The target is a bacterial cold shock domain-containing protein.

Target sequence: MQTVVKKWFRDKDSGILDNGSGPDIIVLKADLVNCQFLKVGATVEFECHSGDQRIIAKKVKLAQQFKGTKQKNEQRKPKEFRYGVMT

Starting binder sequence: SSSEDDDNSEAAYRLAIKTAVDKAEKKLKAKGVSYSKEEIEADAYKIADQNGLDTAKDIRENYENFVDAVAEDLIKKAKAAS

Backbone model:
Amino acid sequence: MQTVVKKWFRDKDSGILDNGSGPDIIVLKADLVNCQFLKVGATVEFECHSGDQRIIAKKVKLAQQFKGTKQKNEQRKPKEFRYGVMT
Amino acid sequence: SSSEDDDNSEAAYRLAIKTAVDKAEKKLKAKGVSYSKEEIEADAYKIADQNGLDTAKDIRENYENFVDAVAEDLIKKAKAAS
């Protein structure tokens, strides 16, 4: 399933995913795949699990977009500039 | 001409990364871990990519999380190397 991150609470290592008109979905840092936190507004893929009283997201990862990042007309190529401007 | 905003975006992103690198260096030093700024910066770009932080705004809005993630990654690497 895919949805958008509504909130991330640094002090609790957890966050809330949007569930439309339903109850918010809880995401825990321990259930993140290949990332350490979720920025608000990110799109994530996850498995929905009903817990006691709560909906919990498992195997939460950032939704795959094109690797190498398709740039708009903006010249956002951080990998290239990161390597080329290191001193 | 119209690419001036794009250039400012890239410069702002790089500055946001460097600011986080300075903060992460302080956190690492407090833990007795020493890395060059170049090493910390390389890790910072990796962590930003993993967490989908593609703009200066992304870094700014997630600054403490980002700095913590960078410091934690490097502490883990330092412990594994010792």

Every structure and outcome here is a computed prediction, and no binding has been measured.

## Trial 1

Q: True or false: with arginine in place of Asp6, glutamine in place of Tyr45 and tyrosine in place of Gln50, the binder is predicted to bind less well than the starting design?

A: True, predicted binding weakens, so the start remains the running best. Position 50 trades a hydrogen bond to target Gln36 for packing against Asn34. Position 45 loses faint contacts, and position 6 has no steady ones. The binder also shifts, and its Asp58 stops resting against target Lys39.

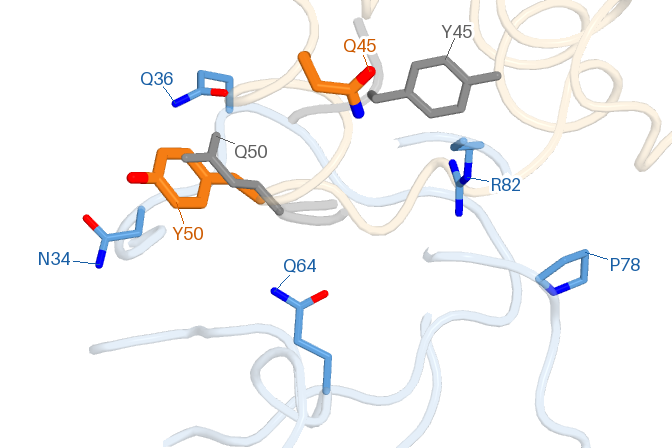
Tyrosine in place of Gln50 and glutamine in place of Tyr45, with old side chains gray, new ones orange, and target residues, including Asn34 and Gln36, blue. The close-ups each come from a single predicted structure, whose polar contacts are dashed; the text counts only contacts that most of the models share.

## Trial 2

Q: Good or bad for predicted binding: phenylalanine in place of the binder's Tyr13, leucine in place of Arg14 and asparagine in place of Gly52?

A: Neither, and the running best stands. Phe13 meets target Arg76, while Asn52 keeps the backbone hydrogen bond to target Lys39 and reaches Leu62. Binder Tyr45 gains packing and Asp58 loses some, so the changes may cancel.

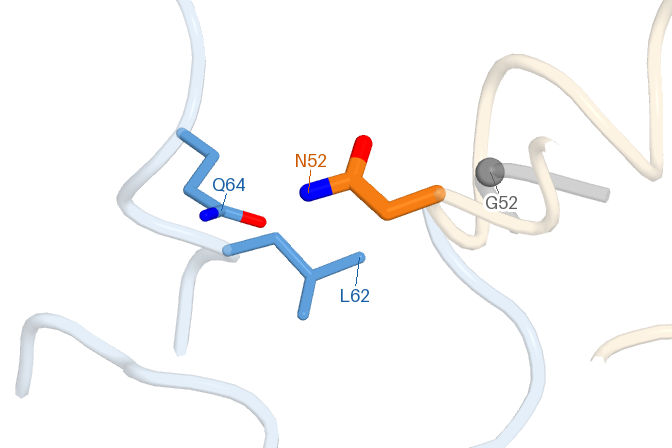
Asparagine in place of Gly52, with target Leu62 and Gln64.

## Trial 3

Q: Does serine in place of the binder's Asp58, with glycine in place of Ala69, reduce predicted affinity?

A: Yes, greatly, and no reliable complex emerges. Serine cannot reproduce Asp58's salt bridge to target Lys39, and glycine lacks the methyl group that lay against target Gln36 and Phe37. Either loss could be responsible.

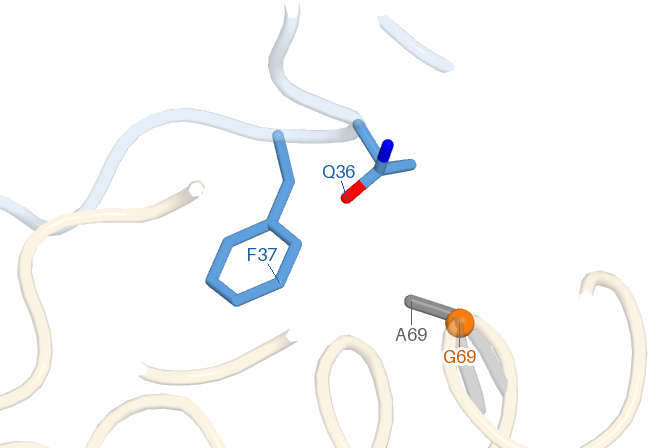
Glycine in place of Ala69, overlaid on the earlier pose, with target Gln36 and Phe37.

## Trial 4

Q: True or false: methionine in place of the binder's Glu38, histidine in place of Ile47 and tryptophan in place of Leu53 weaken modelled binding?

A: True, by a wide margin, and the binder's placement becomes uncertain. Leu53, in a loop, fits against target Phe37 and Lys39, where tryptophan may be too bulky. Ile47 only grazes target Gln36 and Glu38 has no steady partner, though their substitutions could contribute.

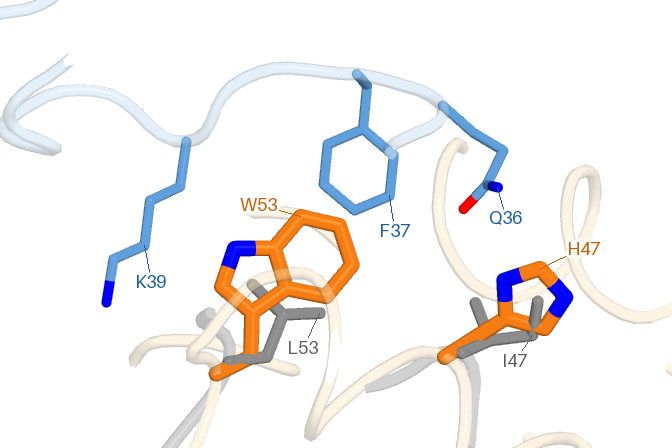
Tryptophan in place of Leu53 and histidine in place of Ile47, overlaid with target Gln36, Phe37 and Lys39.

## Trial 5

Q: Good or bad for predicted binding: phenylalanine in place of the binder's Glu4, proline in place of Glu64 and glutamine in place of Ser82?

A: Good, and all three enter the running best. Pro64 lies against target Arg10, as glutamate did, while the other two make no lasting contact. The pose shifts, and proline may stiffen the early part of the third helix, but the contacts do not explain the gain.

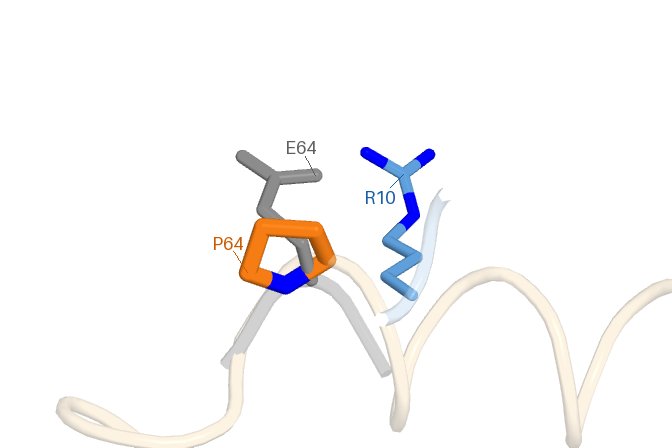
Proline in place of Glu64, with target Arg10.

## Trial 6

Q: Does glutamine in place of the binder's Glu10, with leucine in place of Asp54, reduce expected affinity?

A: Yes, sharply, leaving no dependable pose. In the running best, Glu10 merely brushes target Pro78 and Asp54 has no steady partner, so contacts explain little. Removing two negative charges may weaken attraction to the target's lysine-rich stretch.

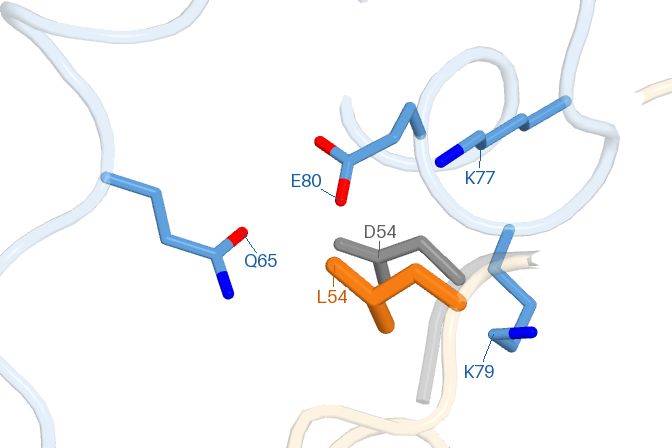
Leucine in place of Asp54, overlaid with target Gln65, Lys77, Lys79 and Glu80.

## Trial 7

Q: True or false: with tryptophan in place of Tyr45, phenylalanine in place of Leu53 and methionine in place of Asp58, the binder is predicted to bind less well?

A: True, far less well, with no clear modelled placement. Methionine cannot form the salt bridge to target Lys39, and a rigid ring at 53 may fit poorly against target Phe37. Tyr45 has no steady contact to lose.

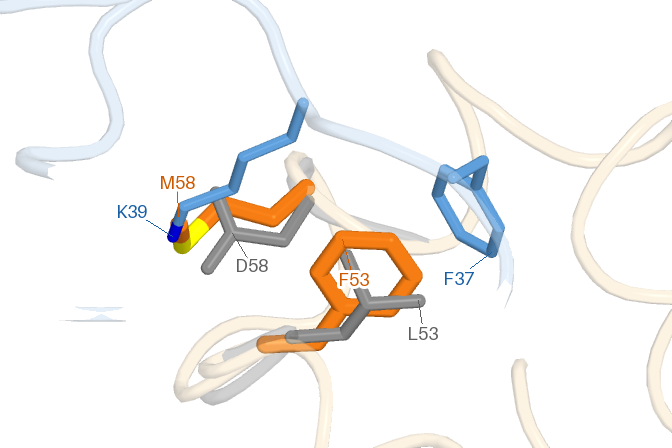
Phenylalanine in place of Leu53 and methionine in place of Asp58, overlaid with target Phe37 and Lys39.

## Trial 8

Q: Good or bad for computed binding: methionine in place of the binder's Arg14 and leucine in place of Tyr45?

A: Bad. Neither position holds the target steadily before or after, so the effect is probably indirect: the binder shifts, and its Gln50 loses a hydrogen bond to target Asn34.

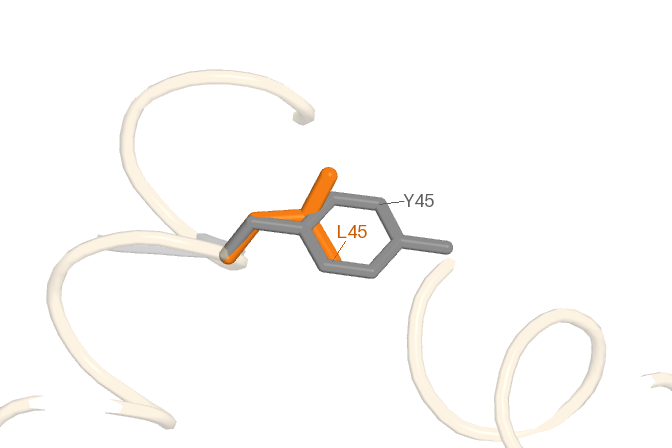
Leucine in place of Tyr45, with no target residue near enough to draw.

## Trial 9

Q: Does methionine in place of the binder's Asn51, with alanine in place of Phe66, reduce predicted affinity?

A: Yes, severely, and the complex is no longer convincing. Asn51, in the second helix, nestles against target Cys35 and Phe37 and hydrogen-bonds to Gln36 and to the backbone of Gln36 and Phe37. Methionine has no amide for those bonds. Phe66 only skims target Phe37 but may support the binder's fold.

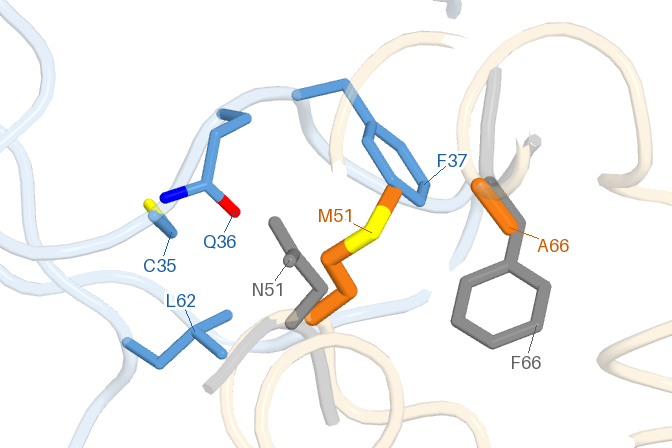
Methionine in place of Asn51 and alanine in place of Phe66, overlaid with target Cys35, Gln36 and Phe37.

## Trial 10

Q: True or false: aspartate in place of the binder's Asn51 and tyrosine in place of Asp68 weaken modelled binding?

A: True, drastically, with no trustworthy pose. Aspartate has asparagine's shape, but its charged side chain cannot donate a hydrogen bond. Tyrosine gives up Asp68's salt bridge to target Arg10. The two effects cannot be separated here.

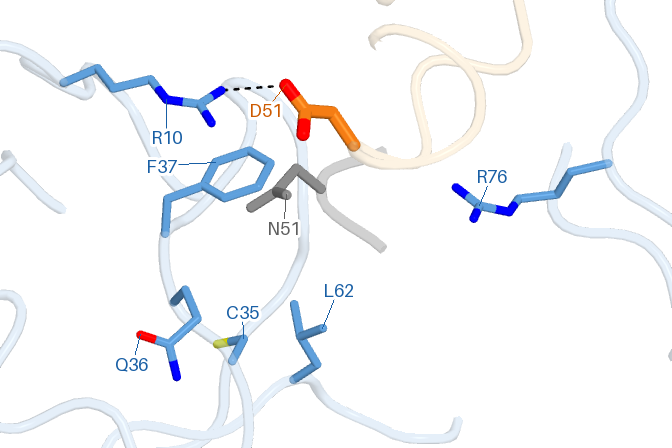
Aspartate in place of Asn51, with target residues including Cys35, Gln36 and Phe37.

## Trial 11

Q: Good or bad for predicted binding: threonine in place of the binder's Asn51 and aspartate in place of Asn65?

A: Bad. Thr51 still touches target Phe37 but loses asparagine's hydrogen bonds, and neighbouring Gln50 loses its own. Asp65 stays against target Arg10 and Phe37. New contacts from binder Phe66 and Ala69 apparently fail to compensate.

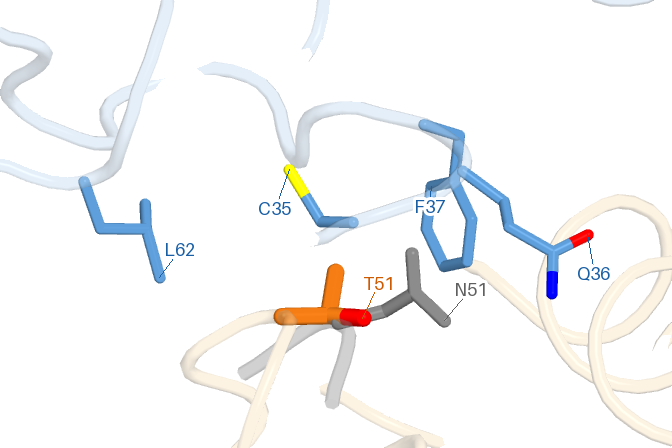
Threonine in place of Asn51, with target Cys35, Gln36, Phe37 and Leu62.

## Trial 12

Q: Does phenylalanine in place of the binder's Leu53, with arginine in place of Ala69, reduce expected affinity?

A: Yes, steeply, and the binder cannot be placed with confidence. Both original residues sit against target Phe37, so either larger side chain could crowd that ring.

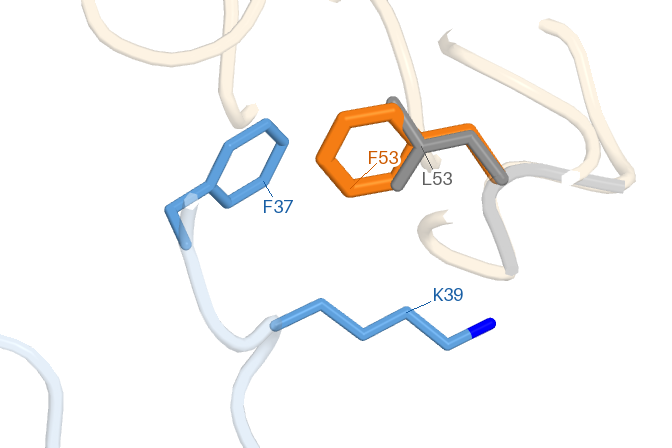
Phenylalanine in place of Leu53, overlaid with target Phe37 and Lys39.

## Trial 13

Q: True or false: with isoleucine in place of Ala11 and methionine in place of Tyr63, the binder is predicted to bind less well?

A: False; predicted binding improves, and both substitutions are carried forward. Neither position touches the target steadily, and binder Gln50 even loses its hydrogen bond to target Asn34. Contacts leave the gain unexplained, though packing within the binder might improve.

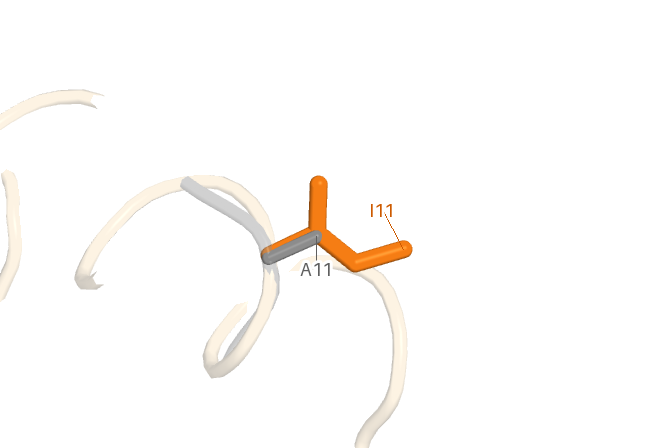
Isoleucine in place of Ala11, with no target residue near enough to draw.

## Trial 14

Q: Good or bad for computed binding: phenylalanine in place of the binder's Leu53 and aspartate in place of Glu72?

A: Very bad. Phe53 still meets target Phe37 and Lys39, but the shorter Asp72 pairs with target Arg10 instead of Lys29. The shifted binder gains hydrogen bonds to the target's backbone, while its Gln50 releases target Gln36 and its Asn62 leaves target Phe37. The ring is a recurring suspect, though never tested alone.

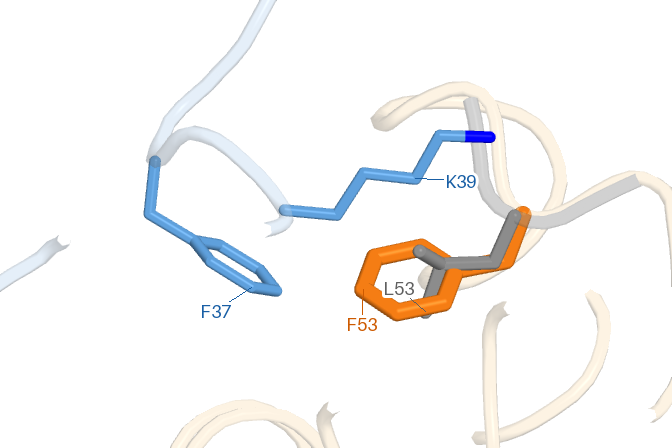
Phenylalanine in place of Leu53 in the new pose, with target Phe37 and Lys39.

## Trial 15

Q: Does serine in place of the binder's Asp5, with leucine in place of Ala69, reduce predicted affinity?

A: Yes, greatly. Leu69 still touches target Gln36 and Phe37, but the binder moves and its Glu72 loses the salt bridge to target Lys29. Position 5 has no steady contact, so bulk at 69 seems the likelier cause.

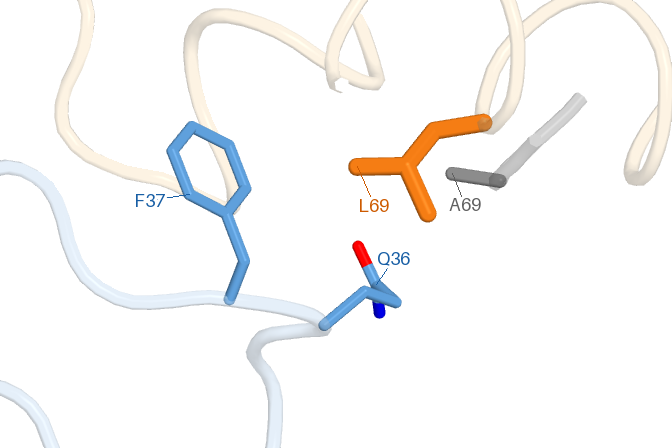
Leucine in place of Ala69, with target Gln36 and Phe37.

## Trial 16

Q: True or false: glutamate in place of the binder's Asp54 and glutamine in place of Glu72 weaken modelled binding?

A: False; the prediction is about the same, and the running best is unchanged. The longer Glu54 reaches target Thr69, while neutral Gln72 gives up the salt bridge to target Lys29. That bridge may be dispensable, or the new contact may offset its loss.

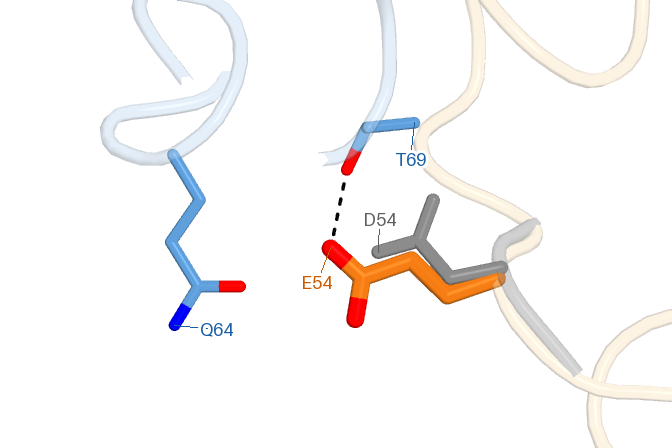
Glutamate in place of Asp54, with target Gln64 and Thr69.

## Trial 17

Q: Good or bad for predicted binding: methionine in place of the binder's Asp5 and serine in place of Asp6?

A: Good, and both are kept. The pose shifts, but neither position has a steady target contact to explain the gain. Thinning a run of acidic residues may ease repulsion within the first helix.

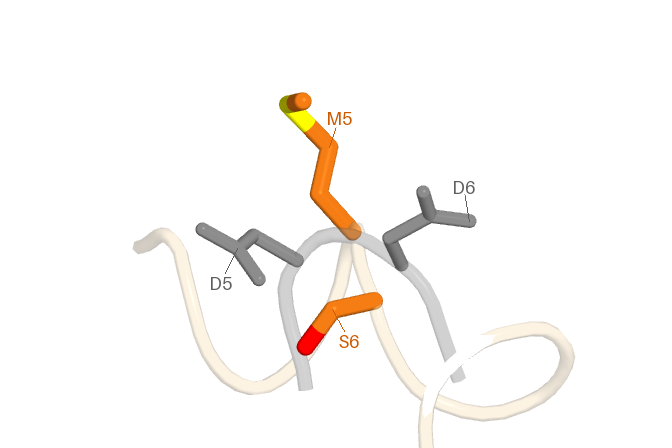
Methionine in place of Asp5 and serine in place of Asp6, with no target residue near enough to draw.

## What the target wants

The overall best combines the substitutions of trials 5, 13 and 17, and is predicted to bind far better than the start.

Final binder sequence: SSSFMSDNSEIAYRLAIKTAVDKAEKKLKAKGVSYSKEEIEADAYKIADQNGLDTAKDIRENMPNFVDAVAEDLIKKAKAAQ

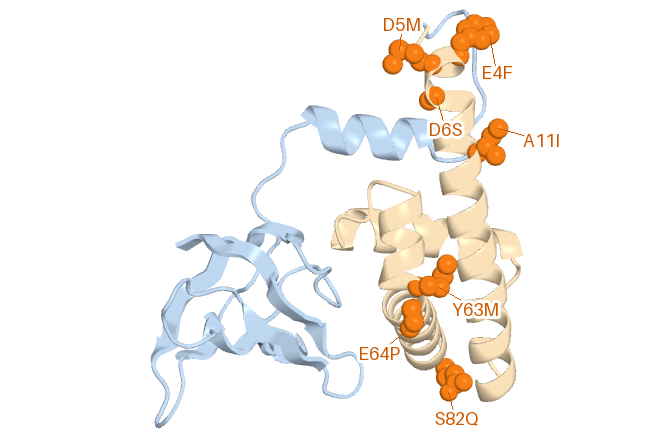
The final complex, with the target pale blue, the binder pale orange and side chains changed from the start as orange spheres.

The predictions favor preserving the binder's fit around target Gln36, Phe37 and Lys39. That means hydrogen-bonding amides at Gln50 and especially Asn51, a medium aliphatic side chain at Leu53, and a small one at Ala69, with Asn62 and Asn65 also against the target's ring. They favor keeping the acidic binder residues Asp58 and Asp68 opposite target Lys39 and Arg10, and perhaps an acid at 54, while the charge at 72 looks more negotiable.

They disfavor aromatic rings at binder position 53, glycine or bulk at 69, and replacing Asn51, although each was tried only alongside other substitutions. Apart from Pro64, the substitutions that accompany predicted gains make no steady target contact, so the favored course is to keep the central contacts and refine the binder around them.